Student: A lone tryptophan sits in a loop near the end of our target, the bacterial UPF0235 protein Thena_0803, and a 94-residue minibinder is modelled against it.

The target sequence is: MDYKIELKVTPNAKKESIEIKDGKIYCKVSAPPEDGKANRRVIELISEFFDCKRKDVEIFSGEKSKNKILLIKSENIFKKIKGWEQ

The starting binder is: NHIPTDEEAARLVKVIRSMLGAIVLAQVHMREQGIEDPELSAKADELLGRYIGRIRELRKKKRFTREEKRELLAIARELTAFLDELEAHIEANQ

This is the structural model for those sequences.
């Protein structure tokens, strides 16, 4: 399944962070905005934090804007989590 | 009685990250379907705010204290219970 998630990016941040409120991601990256550097770092942070492949996270729209839409490919939301406690 | 090994704790960190991600995807799904619930949204925001930073601190570790291992189990159980609430809400509303 494909999910479109609103994203706000702050480049050139002193501390990197991910915050989420009302289903919107607020991502601070230390990378500069030029040459896709911030975008690549955002994809790294998002995929690393949520433990998914970089291929499964992409910028759907707003590549050159601080306000973007991420496309995240994921299996059934609830199915893959079940069974962790046996 | 069971306390996770260091390897099991590292896997729990990954599971918890997936759960936090699932909460976000469920919020997005509920918004797209027009079935948002203010209490579930507030609880989702609270849990995400509480645990994203904490799990990010723990993901670099290969060894965990006994207290950290117990904390990870408690987090995973809390998030599982909340994900069950979200699933039930989505199912009840189609």
């Amino acid at each position: 399944m494909d999910y479109k998630i609103e994203l706000k990016v702050t480049p050139n941040a002193k501390k990197e962070s991910i915050e989420i409120k009302d289903g919107k991601i607020y991502c601070k990256v230390s990378a500069p905005p030029e040459d896709g550097k911030a975008n690549r770092r955002v994809i790294e942070l998002i995929s690393e934090f949520f433990d998914c492949k970089r291929k499964d996270v992409e910028i759907f729209s707003g590549e050159k804007s601080k306000n973007k839409i991420l496309l995240i490919k994921s299996e059934n939301i609830f199915k893959k989590i079940k069974g962790w406690e046996q | 009685n069971h306390i996770p090994t260091d390897e099991e704790a590292a896997r729990l960190v990954k599971v918890i990250r997936s759960m936090l991600g699932a909460i976000v995807l469920a919020q997005v799904h509920m918004r797209e379907q027009g079935i948002e619930d203010p209490e579930l949204s507030a609880k989702a925001d609270e849990l995400l705010g509480r645990y994203i930073g904490r799990i990010r601190e723990l993901r670099k570790k290969k060894r965990f204290t006994r207290e950290e291992k117990r904390e990870l189990l408690a987090i995973a159980r809390e998030l599982t219970a909340f994900l069950d609430e979200l699933e039930a809400h989505i199912e009840a509303n189609q």

How do they meet?

Tutor: That tryptophan, target W84, is surrounded by binder L12, V15 and M19 from helix 1 and L73, A76 and R77 from helix 3, with a hydrogen bond to binder T80. Helices 1 and 2 also cover hydrophobic target residues such as I20 and F49. All structures here are predicted, and every verdict on binding is calculated from their interfaces rather than measured. Each candidate makes swaps in the best binder so far, the parent sequence.

Student: What happens with M19K/L20D/L25F in helix 1?

Tutor: Binder M19 rests on target I81 and W84, L20 on target F49, and L25 on target Y3 and I77. The candidate is predicted to be deleterious and is dropped. K19 only grazes the target, D20 stays against F49, and F25 adds target I5, F50, I72 and S74. Placing charges against hydrophobic surfaces is probably costly, but the three effects cannot be separated.

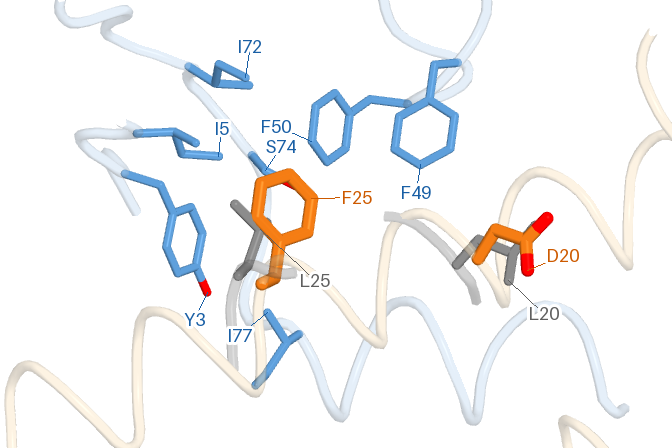
L25F and L20D near target Y3, F49, F50 and I77, with old side chains gray, new ones orange and target residues blue. In every panel, a dashed line is a polar contact in that particular model; some don't hold up in repeat predictions, and the text doesn't count them.

Student: And V28M/A76W/R77N?

Tutor: Binder V28, in helix 1, touches target I5. A76 and R77 lie against target W84, and R77 forms a salt bridge with target E85. Predicted affinity is lower, so the parent sequence stays. M28 adds target G23, but W76 hardly meets W84 and N77 has no lasting contact. W84 trades binder V15 and M19 for P4, E8 and R11, which suggests that its pocket is disrupted.

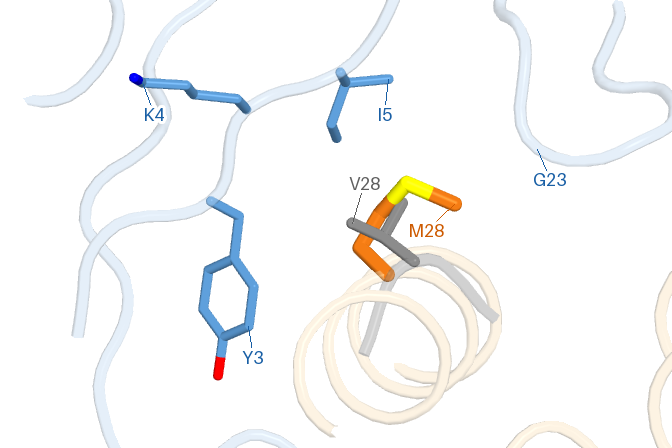
V28M beside target Y3, K4, I5 and G23.

Student: What does V15Y do?

Tutor: Binder V15 lines the pocket for target W84. The swap is predicted to be neutral and is not kept. Tyrosine maintains the contact, so there seems to be room for a ring but no reward for one.

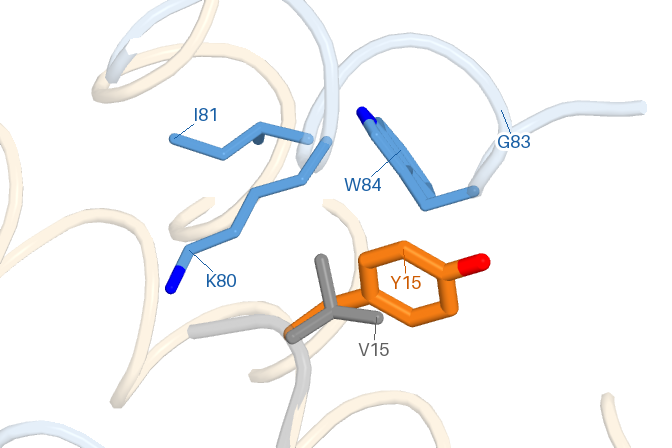
V15Y with target K80, I81, G83 and W84.

Student: How about L25W?

Tutor: Binder L25 sits against target Y3 and I77. This candidate underperforms in silico and is set aside. W25 keeps Y3 but exchanges I77 for target M1 and F78, while binder L86 and I90 lose F78. The bulky indole may displace the end of helix 3 from that ring, outweighing some new contacts elsewhere.

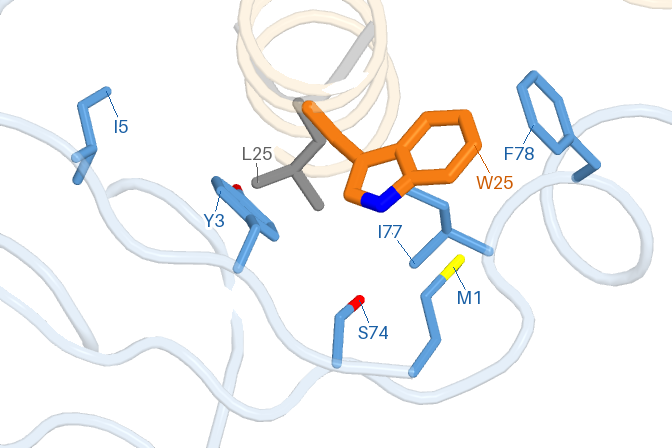
L25W among target M1, Y3, I77 and F78.

Student: What about H29Q, a turn further along helix 1?

Tutor: Binder H29 only brushes target I77. Predicted affinity is about the same, and histidine stays. Q29 reaches target M1, and binder S18 gains a hydrogen bond to target D51, so added contacts do not automatically improve a design.

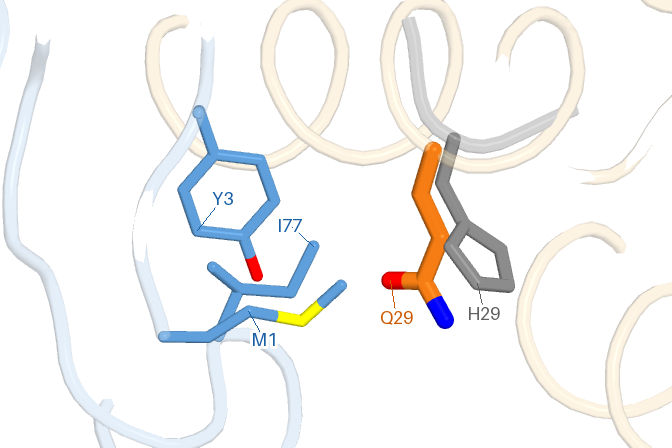
H29Q near target M1, Y3 and I77.

Student: How does V15P fare?

Tutor: It replaces the valine against target W84, comes out level by the score, and is not adopted. P15 still touches W84. Binder K14 gains a salt bridge to target D51, while binder R59 loses target E48. Proline usually strains a helix, and the contacts do not clearly explain why it is tolerated here.

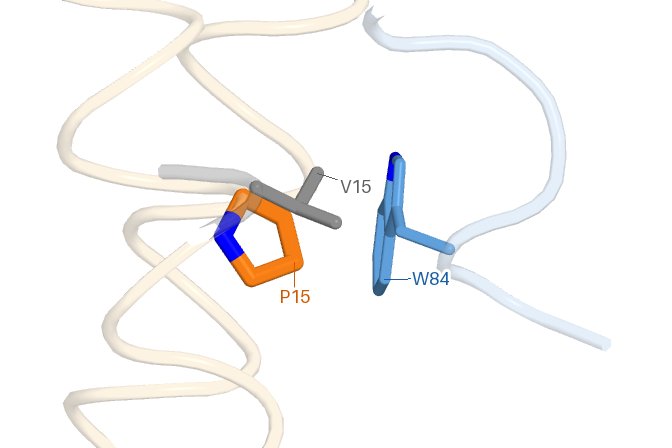
V15P beside target W84.

Student: What comes of R56N/R59W/L86F?

Tutor: In helix 2, R56 hydrogen-bonds to the backbone of target E16 and R59 leans on target E48. In helix 3, L86 touches target F78. The set is predicted to be neutral, leaving the parent sequence unchanged. N56 loses its contact, W59 scarcely reaches E48, and F86 stays on F78. The arginines look dispensable, unless F86 offsets their loss.

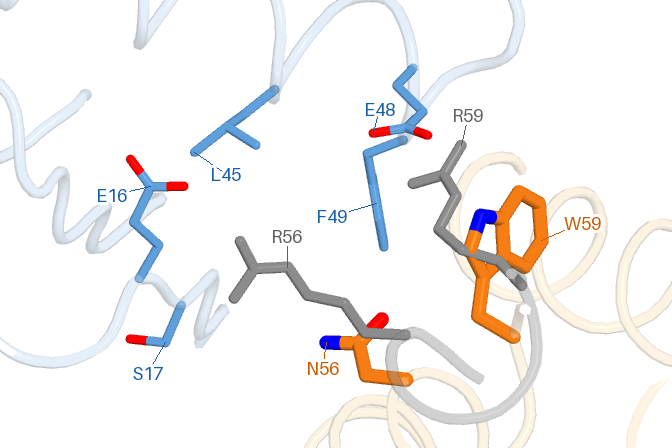
R56N and R59W near target E16, E48 and F49.

Student: And I52V in helix 2?

Tutor: Binder I52 lies against target I20 and F49. The swap is predicted to be beneficial and joins the parent sequence. V52 keeps F49 and meets target I18 instead of I20, while binder R59 loses target E48. Valine is still hydrophobic and branched but one carbon smaller, which may let it settle more comfortably into this patch.

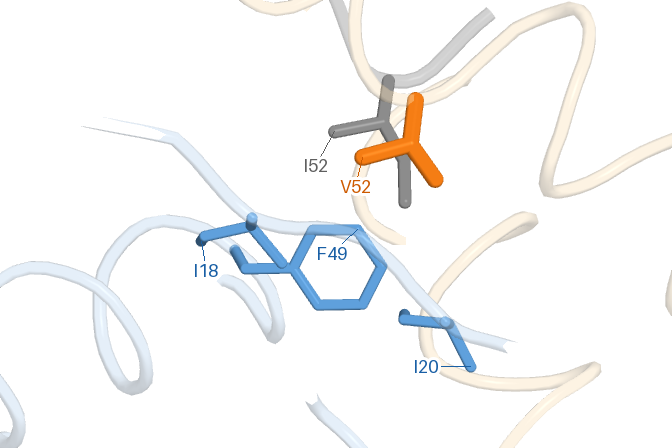
I52V with target I18, I20 and F49.

Student: With V52 in place, what does V15I do?

Tutor: The valine still contacts target W84. Predicted affinity holds steady, so V15 remains. Isoleucine touches W84 just as tyrosine and proline do, suggesting that the exact shape matters little at this position.

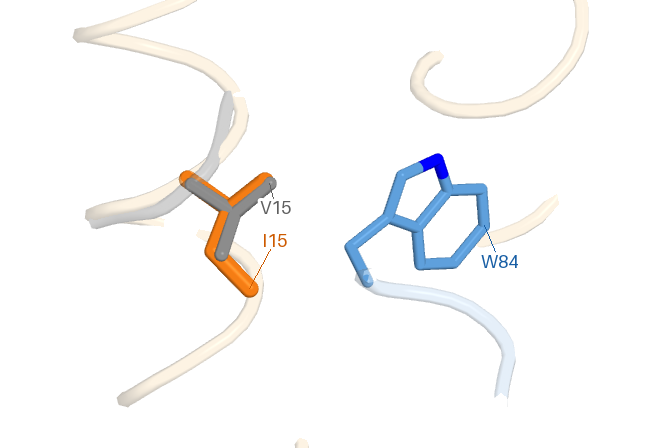
V15I next to target W84.

Student: What about A26P in helix 1?

Tutor: Binder A26 makes only glancing contact with target I77 and F78. The candidate is expected to be a much weaker binder and is discarded. P26 rests on F78, but binder D45 loses its packing against target K21, and V52 leaves target I18. Proline lacks the backbone NH that a helical hydrogen bond needs, so here it may distort helix 1 and shift neighbouring helix 2.

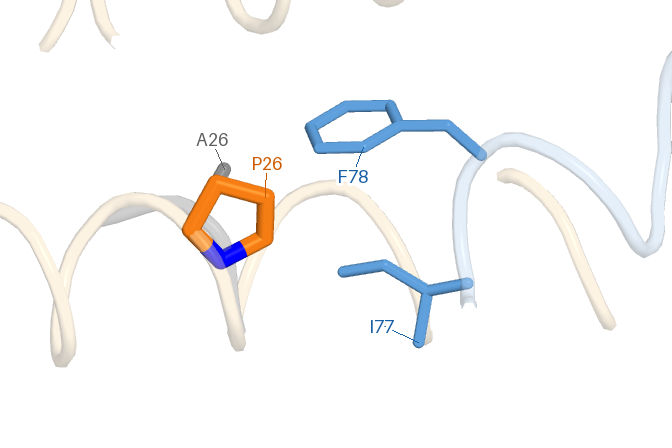
A26P beside target I77 and F78.

Student: How does S18N turn out?

Tutor: Binder S18, in helix 1, is just within reach of target D51, K80 and I81. This candidate outperforms the parent sequence in silico, so N18 is carried forward with V52. Asparagine lies against D51 and hydrogen-bonds to it, and binder H29 settles onto target I77. The longer side chain probably brings a donor within easier range of the carboxylate.

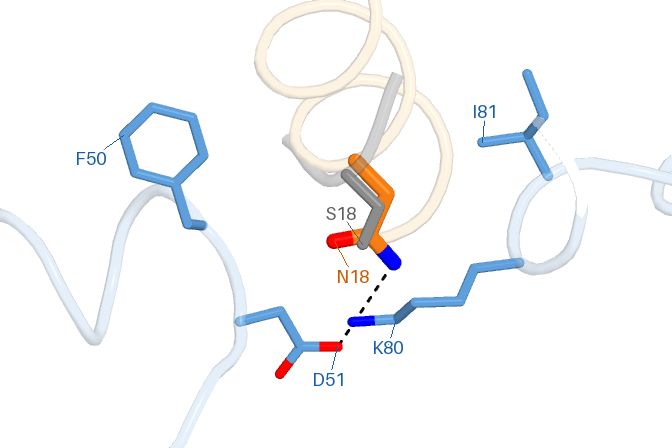
S18N near target F50, D51, K80 and I81.

Student: What does A26L give?

Tutor: Binder A26 now only skims target I77. The swap is predicted to be neutral, and the candidate is not retained. Binder L26 and A22 gain target F78, and N18 gains target I77 and K80, but binder A22, L25 and H29 lose I77. The gains and losses plausibly cancel.

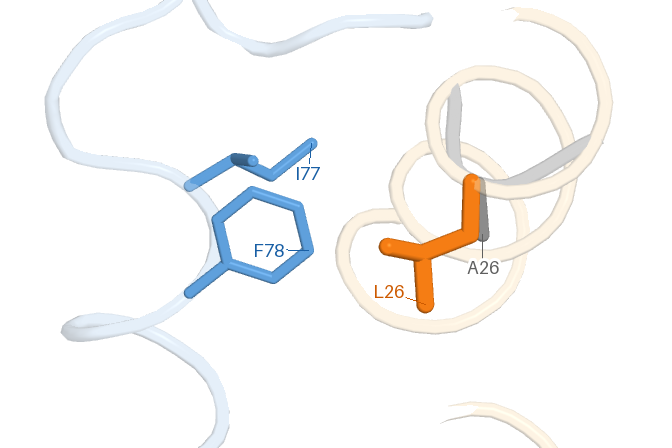
A26L with target I77 and F78.

Student: And A76S in helix 3?

Tutor: The methyl group of binder A76 sits against target W84. The candidate is inferior by the score, so alanine stays. S76 makes no stable contact, and binder R77 loses both W84 and its salt bridge to target E85. A polar hydroxyl probably suits this wall of the pocket poorly and unsettles its neighbour too.

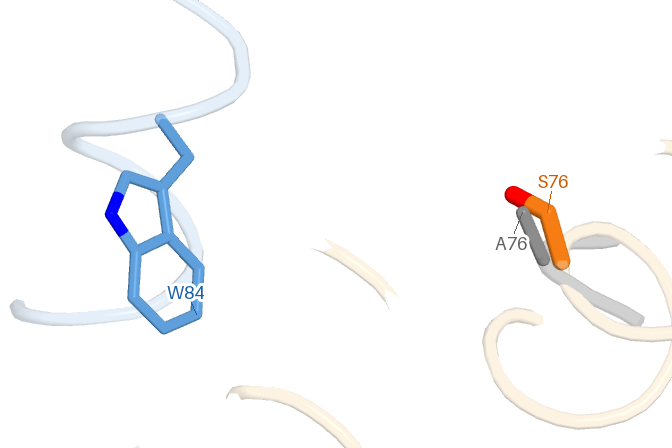
A76S beside target W84.

Student: What happens with L25Y?

Tutor: In the current parent sequence, L25 touches target Y3, F50 and I77. Predicted affinity is far lower, and leucine is kept. Y25 leaves F50 and reaches target I5, I72 and S74, while binder N18 loses target D51 and V28 loses I5. Together with L25W and the candidate containing L25F, this suggests that aromatic rings are too bulky here and push other contacts out of place.

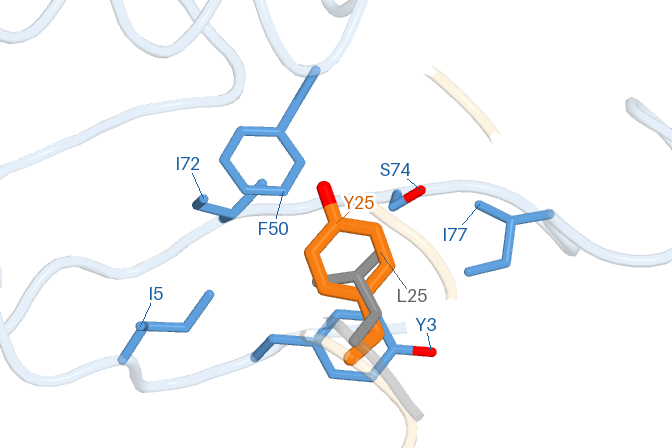
L25Y among target Y3, I5, F50, I72, S74 and I77.

Student: How about E87K in helix 3?

Tutor: Binder E87 lies on target F78 and forms a salt bridge with target K82. The swap is predicted to be deleterious and is left out. K87 still touches F78, but the bridge is gone, as are the bridge from binder R77 to target E85 and the contact of binder L86 with F78. Putting a positive charge near K82 is the likely cost.

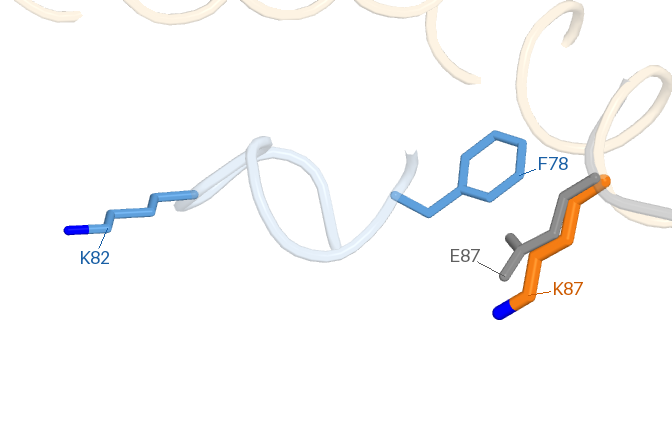
E87K near target F78 and K82.

Student: What does L12F/V13A/A26L do to helix 1?

Tutor: Binder L12 contacts target W84, V13 has no regular partner on the target, and A26 grazes target I77. The candidate is expected to be a stronger binder, and all three swaps enter the parent sequence. F12 lies against W84, A13 stays out of contact, and L26 meets target F78, which binder L83 releases. Binder R11 gains a hydrogen bond to the W84 backbone, and R17 a salt bridge to target E48. Aromatic packing by F12 is a plausible reason, since A26L alone is neutral, but neither L12F nor V13A is tested alone and the swaps may act together.

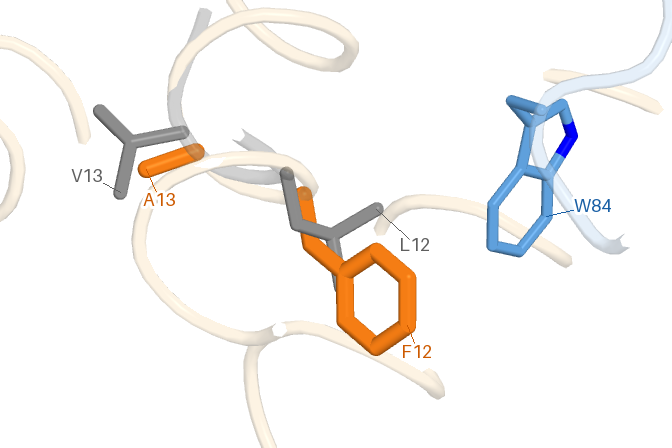
L12F and V13A with target W84.

Student: And E57R in helix 2?

Tutor: Binder E57 has no persistent contact with the target. The candidate performs about equally in silico and is not taken up. R57 finds no partner either, which probably explains why reversing the charge matters so little.

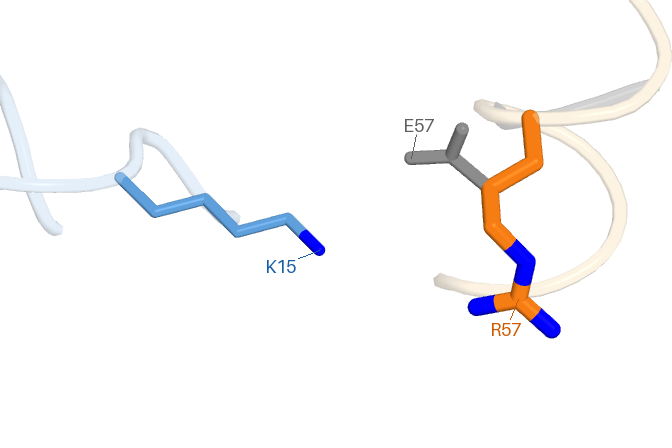
E57R shown with target K15.

Student: What about E32T in helix 1?

Tutor: Binder E32 has only a faint contact with target K4. Predicted affinity is essentially unchanged, so glutamate stays. T32 loses even that contact, implying that this pair of opposite charges contributes little.

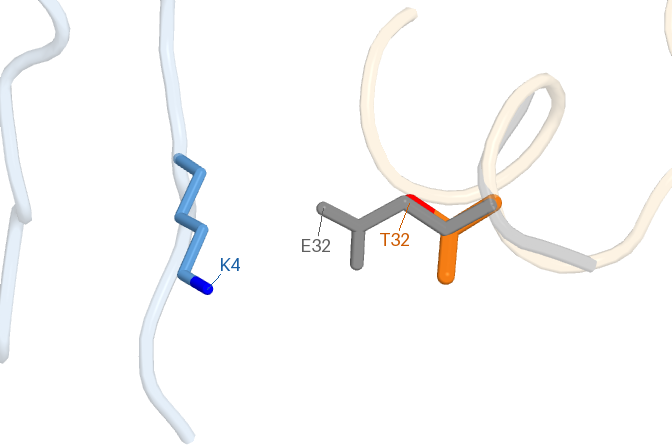
E32T near target K4.

Student: How does N18D fare?

Tutor: Binder N18 hydrogen-bonds to target D51 and also touches target I77 and K80. The candidate is expected to be a weaker binder, and asparagine is retained. D18 has nearly the same shape but places a negative charge beside D51. Losing the donor and adding repulsion probably outweigh the packing gained elsewhere, consistent with the S18N result.

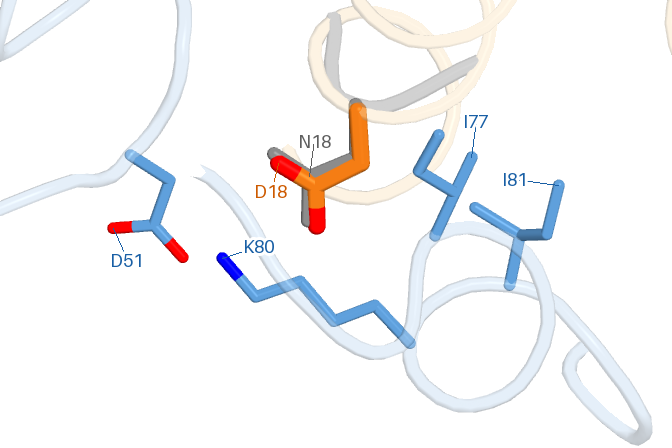
N18D beside target D51, I77, K80 and I81.

Student: Which design is best overall?

Tutor: The one carrying L12F/V13A/S18N/A26L/I52V. It is far superior to the start by the score, and its interface is predicted with confidence.

Its sequence is: NHIPTDEEAARFAKVIRNMLGAIVLLQVHMREQGIEDPELSAKADELLGRYVGRIRELRKKKRFTREEKRELLAIARELTAFLDELEAHIEANQ

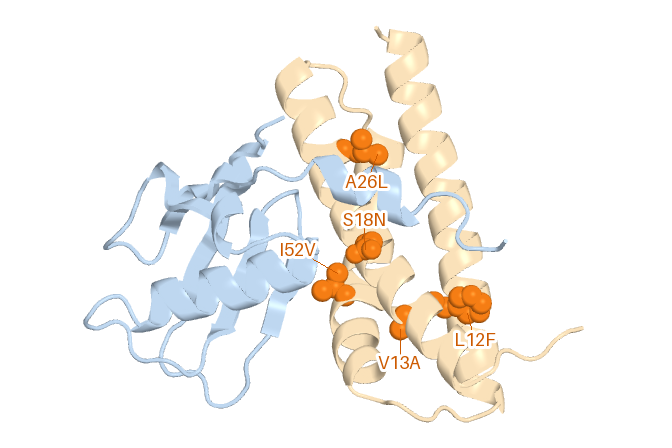
The whole final complex, with the target pale blue, the binder pale orange and side chains that differ from the start as orange spheres.

Student: So what does this target want from a binder?

Tutor: The predictions favor a largely hydrophobic pocket around target W84, built from binder F12, V15, M19, L73, A76 and R77, with hydrogen bonds from T80 and R11. Position 76 does best with small, nonpolar alanine, while position 15 accepts varied shapes.

They also favor moderately sized aliphatic side chains over the other hydrophobic surfaces: binder L25 on target Y3, F50 and F78, L26 on target F78, V52 on target I18 and F49, and binder L20, V24, V28 and L48 alongside. Polar partners complete the interface, with a neutral donor at binder position 18 facing target D51, R17 bridging target E48 and D51, and R77 bridging target E85.

On the binder, they disfavor aromatic rings at 25, proline at 26, serine at 76, aspartate at 18 and lysine at 87. Charges at 19 and 20 are suspect too, though that evidence comes only from combined swaps.